The target is large ribosomal subunit protein uL18, or possibly one domain of it. The binder, an antibody Fv, meets it at a site built mostly from loops and helices, where charged side chains surround a few nonpolar ones.

Target sequence: MKYTRKDSIIKRHRRVRKKVFGTSERPRLSVFRSNMHIYAQVIDDTKQHTLVAASTLEAEVKSTIKSGANCDASIQIGKLIAQRSLEKGIEKVVFDRGGNLYHGRVKALAEAAREAGLDF

Starting design: VH: QVHLQQSGAELMKPGASVKISCKATGYNFEFLTFEWVKQRPGHGLEWLGEIFLETGKTHYNEKFKGKATFTTDTSSNTAYMQLSSLTSEDSAVYYCSRMLLSAGKSYWGQGTSVTVSS VL: DIVMTQATPSIPVTPGESVSISCRSNKSLLKDNGFNKLYWFLQRPGQSPRLLIFRASNRASGVPDRFSGSGSGTAFTLRISRVEAADVGIYFCLQNLENPRTFGAGTKLELK

Numbering runs sequentially along each chain; binder residues are labelled heavy or light. All structures and effects here are computed, not measured by experiment. Each candidate is compared with the baseline, the best design so far.

Q: A candidate has asparagine in place of heavy Phe31, which packs against target Leu51, Lys88 and Ile90, and glutamine in place of heavy Arg98, which hydrogen-bonds to the target's Gly89 backbone. Is a gain of affinity predicted?

A: No, predicted affinity is about unchanged, and the baseline stays. Asn31 touches only Ile90, and Gln98 has no steady contact, suggesting that the lost interactions are dispensable.

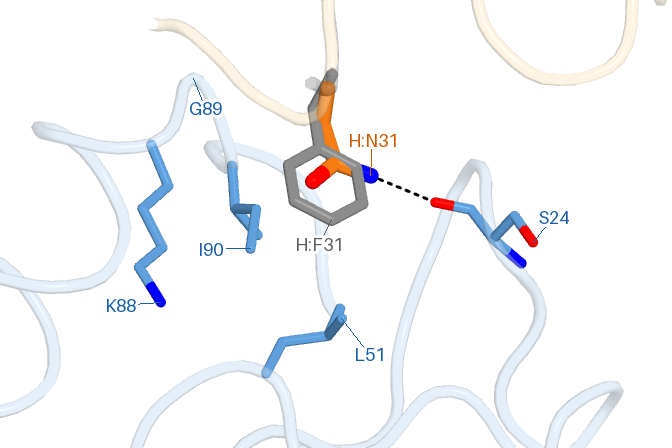
Asparagine (new, orange) in place of heavy Phe31 (old, gray), with target Leu51, Lys88 and Ile90 in blue. Each close-up shows one of several predicted models, with close polar atoms joined by dashes; the text counts only contacts that most of the models share.

Q: Heavy Phe52 rests on target Ser24 and Glu25, and heavy Leu100 on target Glu91. Are tyrosine in place of Phe52 and arginine in place of Leu100 expected to enhance or reduce affinity?

A: They are expected to reduce it greatly. No reliable binding arrangement emerges, so contacts cannot explain why. Both mutations add polarity where nonpolar groups may fit better.

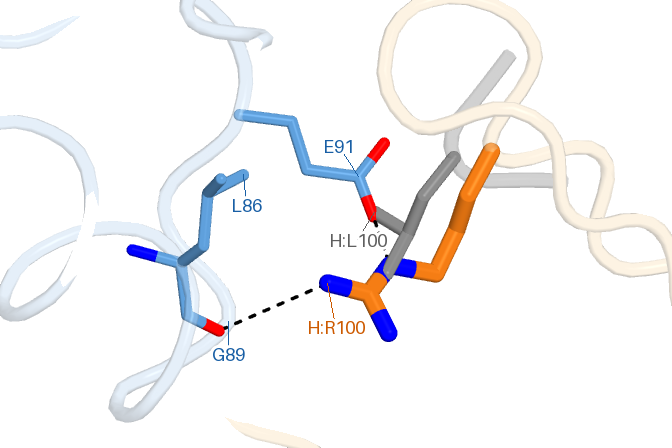
Arginine in place of heavy Leu100, beside target Leu86, Gly89 and Glu91.

Q: Heavy Leu100 and Ser102 both touch target Glu91; Ser102 also forms a backbone hydrogen bond to it and touches target Asp119. Are proline in place of Leu100 and glutamate in place of Ser102 predicted to be deleterious?

A: Yes, severely, and the modelled complex is uncertain. Proline could distort heavy CDR3, while glutamate would bring negative charge between two acidic residues.

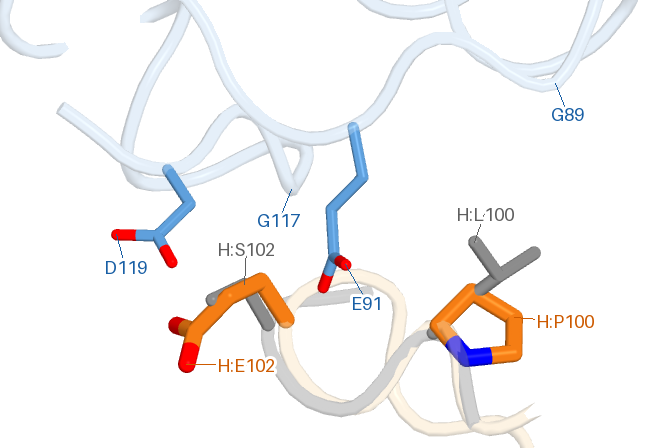
Proline in place of heavy Leu100 and glutamate in place of heavy Ser102, overlaid on the baseline's pose near target Glu91 and Asp119.

Q: Heavy Tyr27 grazes target Leu86 and Gly89, while heavy Leu100 lies against target Glu91. Do phenylalanine in place of Tyr27 and arginine in place of Leu100 weaken the predicted interaction?

A: Yes, greatly, leaving no trustworthy pose. Arg100 is shared by two poor candidates, making it the likelier cause, although it is never tested alone.

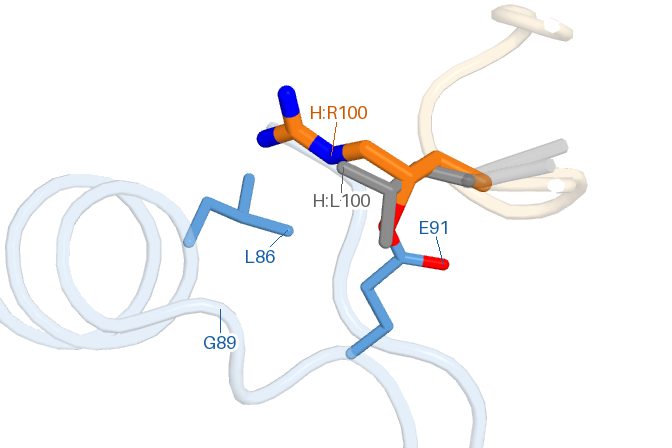
Arginine in place of heavy Leu100, with target Leu86, Gly89 and Glu91.

Q: Tryptophan comes in place of heavy Phe52, which contacts target Ser24 and Glu25, and lysine in place of light Arg101, near the similarly charged target Lys92. Is this candidate modelled as a stronger binder than the baseline, or a weaker one?

A: A much weaker one, with no dependable placement on the target. Lysine preserves the charge, so the bulkier tryptophan is a plausible but unproven cause.

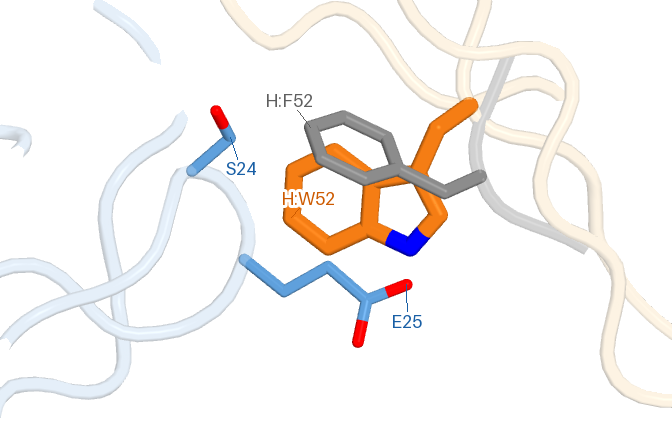
Tryptophan in place of heavy Phe52, beside target Ser24 and Glu25.

Q: Heavy Lys57 forms a salt bridge with target Glu25, and light Lys37 with target Asp119. Could you say whether glutamate in place of Lys57 and methionine in place of Lys37 improve or spoil predicted binding?

A: They spoil it badly, and the binder's position becomes uncertain. Neither replacement can pair with an acid, and Glu57 probably repels Glu25.

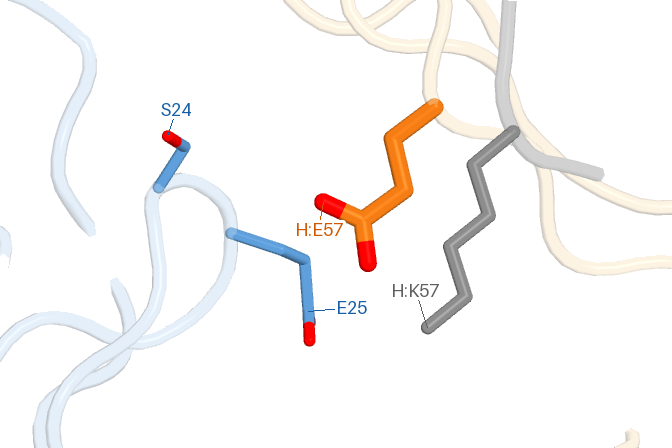
Glutamate in place of heavy Lys57, near target Ser24 and Glu25.

Q: A candidate has methionine in place of heavy Leu100, which touches target Glu91, and lysine in place of light Asn58, which has no steady contact. Is a gain of affinity predicted?

A: Yes, predicted affinity improves, and both mutations enter the baseline. Met100 reaches target Leu86 and Gly89 as well as Glu91, while Lys58 forms a salt bridge with target Glu115. A flexible, unbranched side chain probably fits this surface better, and the new charge pair may help too; their contributions cannot be separated.

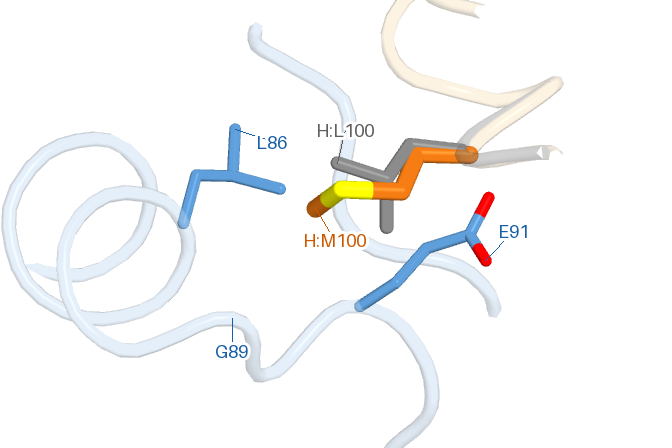
Methionine in place of heavy Leu100, with target Leu86, Gly89 and Glu91.

Q: Heavy Phe52 and Thr55 both rest on target Glu25, with Thr55 also hydrogen-bonding to it. Are glutamine in place of Phe52 and lysine in place of Thr55 expected to enhance or reduce affinity?

A: They are expected to reduce it. Gln52 still touches Glu25, but Lys55 contacts and hydrogen-bonds to target Ser24 instead, close to the positive target Lys47. Repulsion there, the lost Glu25 bond or the missing ring could be responsible.

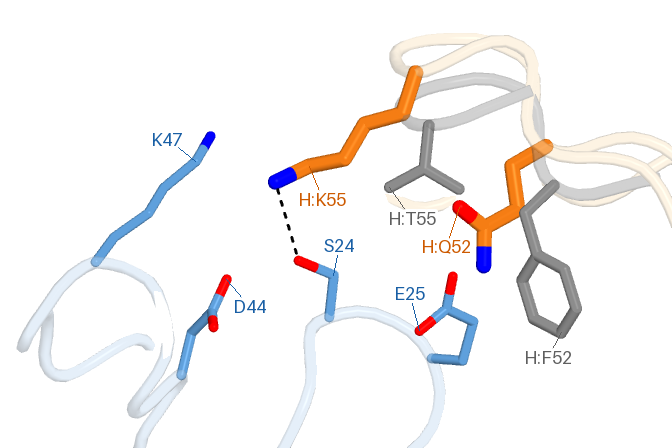
Glutamine in place of heavy Phe52 and lysine in place of heavy Thr55, near target Ser24, Glu25 and Lys47.

Q: At the same two contacts with target Glu25, are isoleucine in place of heavy Phe52 and aspartate in place of heavy Thr55 predicted to be deleterious?

A: Yes, predicted binding declines. Ile52 stays against Glu25, but Asp55 only brushes target Ser24. Heavy Glu50 now lies near Glu25, and light Asn33 stops packing against target Arg114. Trading a hydrogen-bond donor for more negative charge probably suits this acidic spot poorly.

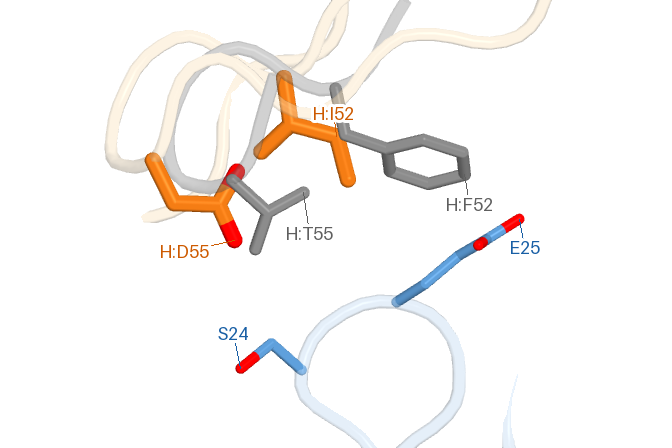
Isoleucine in place of heavy Phe52 and aspartate in place of heavy Thr55, beside target Ser24 and Glu25.

Q: Heavy Phe31 packs against target Leu51, Lys88 and Ile90 and shares a backbone hydrogen bond with Lys88. Heavy Glu54 forms a salt bridge with target Lys47. Do histidine in place of Phe31 and lysine in place of Glu54 weaken the predicted interaction?

A: No, it is essentially unaffected, and neither mutation is kept. His31 retains the backbone bond and the Leu51 and Ile90 contacts, adding a hydrogen bond to the target's Ser24 backbone. Lys54 has no steady partner. Either the effects cancel or both are small.

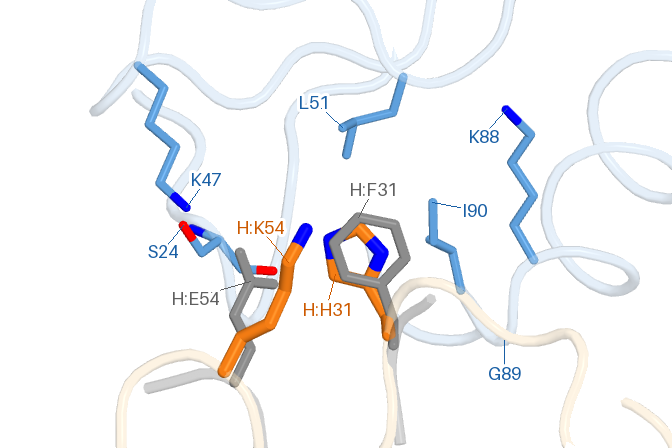
Histidine in place of heavy Phe31 and lysine in place of heavy Glu54, with target Ser24, Lys47, Leu51, Lys88 and Ile90.

Q: Heavy Met100 covers target Leu86, Gly89 and Glu91, and heavy Ala103 also touches Leu86. With histidine in place of each, is the candidate modelled as a stronger binder than the baseline, or a weaker one?

A: A far weaker one, without a credible pose. Two rigid, polar rings may be hard to accommodate around the nonpolar Leu86.

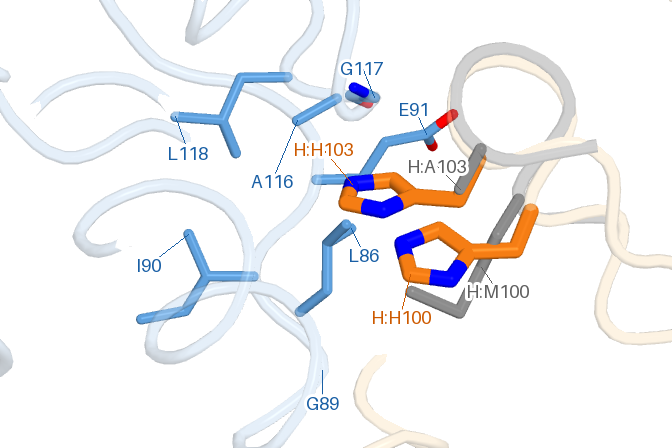
Histidines in place of heavy Met100 and Ala103, overlaid on the baseline's pose near target Leu86, Gly89 and Glu91.

Q: Heavy Ser102 touches target Glu91 and Asp119, with a backbone hydrogen bond to Glu91. Light Asn33 packs against target Arg114 and hydrogen-bonds to the target's Phe120 backbone. Could you say whether proline in place of Ser102 and arginine in place of Asn33 improve or spoil predicted binding?

A: They spoil it severely, and the complex cannot be placed with confidence. Proline lacks a backbone amide hydrogen to donate, and arginine might repel Arg114.

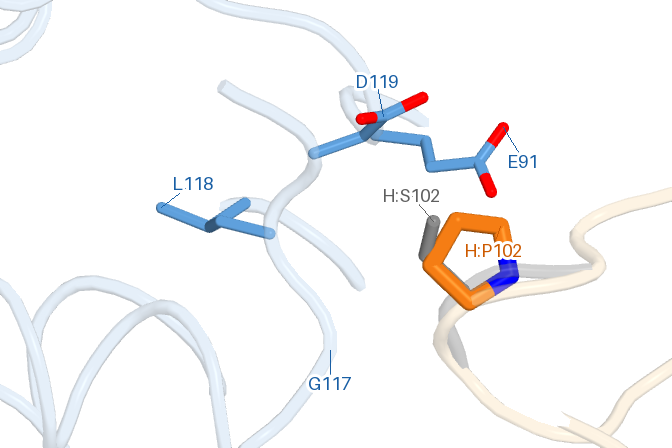
Proline in place of heavy Ser102, overlaid on the baseline's pose near target Glu91 and Asp119.

Q: A candidate has histidine in place of heavy Phe31, which contacts target Leu51, Lys88 and Ile90, and aspartate in place of light Asn96, which has no steady partner. Is a gain of affinity predicted?

A: Yes, predicted affinity improves, and both mutations join the baseline. His31 makes the same contacts as in its earlier appearance, including the Ser24 bond. Asp96 forms a salt bridge with target Lys92, despite lying near target Asp119, while heavy Thr55 loses its packing against target Glu25. Asp96 may help by countering positive charge around Lys92, which also sits near light Lys37 and Arg101.

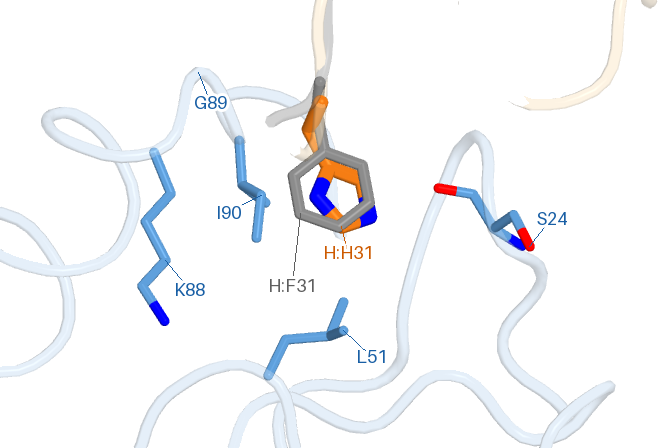
Histidine in place of heavy Phe31, with target Ser24, Leu51, Lys88 and Ile90.

Q: Heavy Glu54 pairs with target Lys47, whereas heavy Thr58 has no steady contact. Are lysine in place of Glu54 and alanine in place of Thr58 expected to enhance or reduce affinity?

A: They are expected to do neither, so the baseline stands. Ala58 also lacks a partner, and Lys54 sits near Lys47. Tolerance of this charge reversal suggests that the salt bridge contributes little.

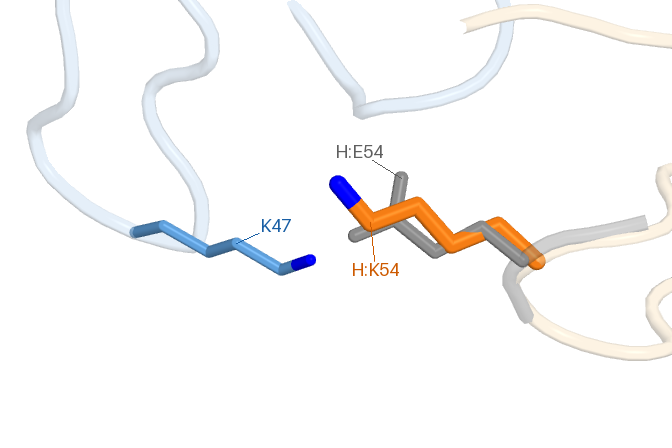
Lysine in place of heavy Glu54, beside target Lys47.

Q: Heavy His31 touches target Leu51 and Ile90 and hydrogen-bonds to the backbone at target Ser24 and Lys88; heavy Glu54 pairs with target Lys47. Are phenylalanine in place of His31 and lysine in place of Glu54 predicted to be deleterious?

A: No, they are about neutral, and the baseline is retained. Phe31 loses those bonds but packs against Leu51, Lys88, Gly89 and Ile90, while Lys54 again neighbours Lys47. Either ring seems adequate, which points to light Asp96 as the likelier source of the earlier gain.

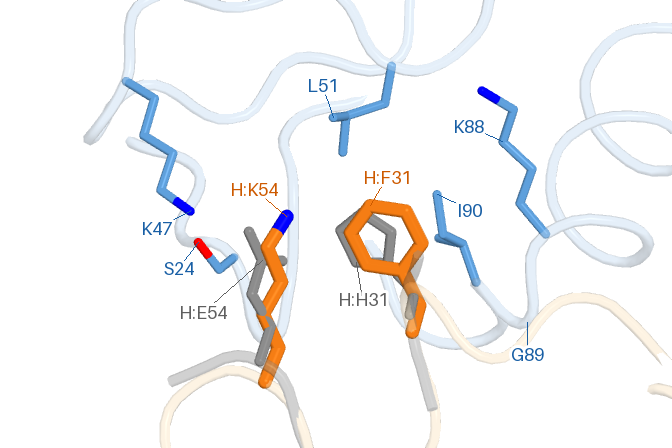
Phenylalanine in place of heavy His31 and lysine in place of heavy Glu54, near target Lys47, Leu51, Lys88 and Ile90.

Q: Heavy Ala103 touches target Leu86, and light Lys37 forms a salt bridge with target Asp119 close to target Lys92. Does arginine in place of each weaken the predicted interaction?

A: Yes, greatly. Arg103 packs against target Leu86 and Gly117 and hydrogen-bonds to the backbone at target Ala82, Ile90 and Ala116. Arg37 keeps the Asp119 bridge, heavy Thr55 regains its packing on target Glu25, and heavy Ser102 bonds to the Gly117 backbone. However, light Asp96 loses its bridge to Lys92. That loss, or the cost of burying a large charged group, may outweigh the added contacts.

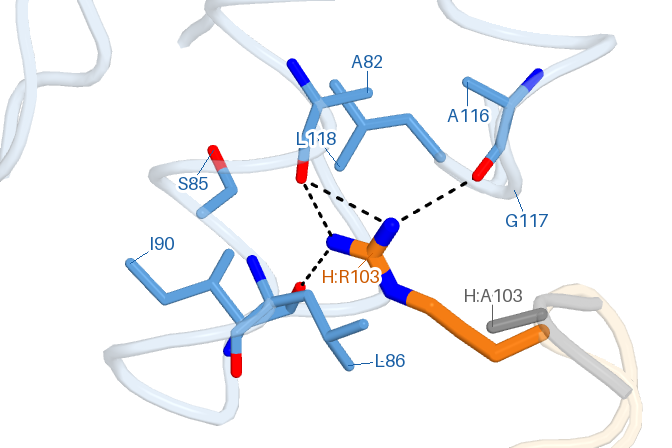
Arginine in place of heavy Ala103, among target Ala82, Leu86, Ile90, Ala116 and Gly117.

The best design overall carries heavy His31 and Met100 with light Lys58 and Asp96. It is predicted to bind far better than the starting design, with a confidently modelled interface.

Final design: VH: QVHLQQSGAELMKPGASVKISCKATGYNFEHLTFEWVKQRPGHGLEWLGEIFLETGKTHYNEKFKGKATFTTDTSSNTAYMQLSSLTSEDSAVYYCSRMMLSAGKSYWGQGTSVTVSS VL: DIVMTQATPSIPVTPGESVSISCRSNKSLLKDNGFNKLYWFLQRPGQSPRLLIFRASKRASGVPDRFSGSGSGTAFTLRISRVEAADVGIYFCLQDLENPRTFGAGTKLELK

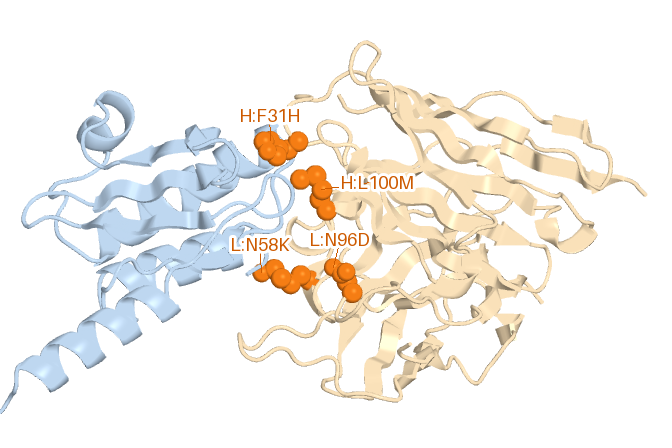
The final complex, with the target pale blue, the binder pale orange and the side chains that differ from the start as orange spheres.

The predictions favor an interface centred on heavy CDR3: flexible, nonpolar Met100 across target Leu86, Gly89 and Glu91, backbone hydrogen bonds from heavy Leu101 and Ser102 to Glu91, and small Ala103 against Leu86. Around this core they favor complementary charges, with light Lys58 at target Glu115, light Asp96 at target Lys92, and light Lys31 and Lys37 at target Asp119. Heavy Phe52, Thr55 and Lys57 are best kept at target Glu25, as is light Asn33 at target Arg114. Heavy positions 31 and 54 appear more forgiving.

Because the mutations come in pairs, individual blame remains an inference. Still, the predictions discourage proline at heavy 100 or 102, arginine or histidine at heavy 100 or 103, and new acidic side chains at heavy 55, 57 or 102, where they face the target's own acids.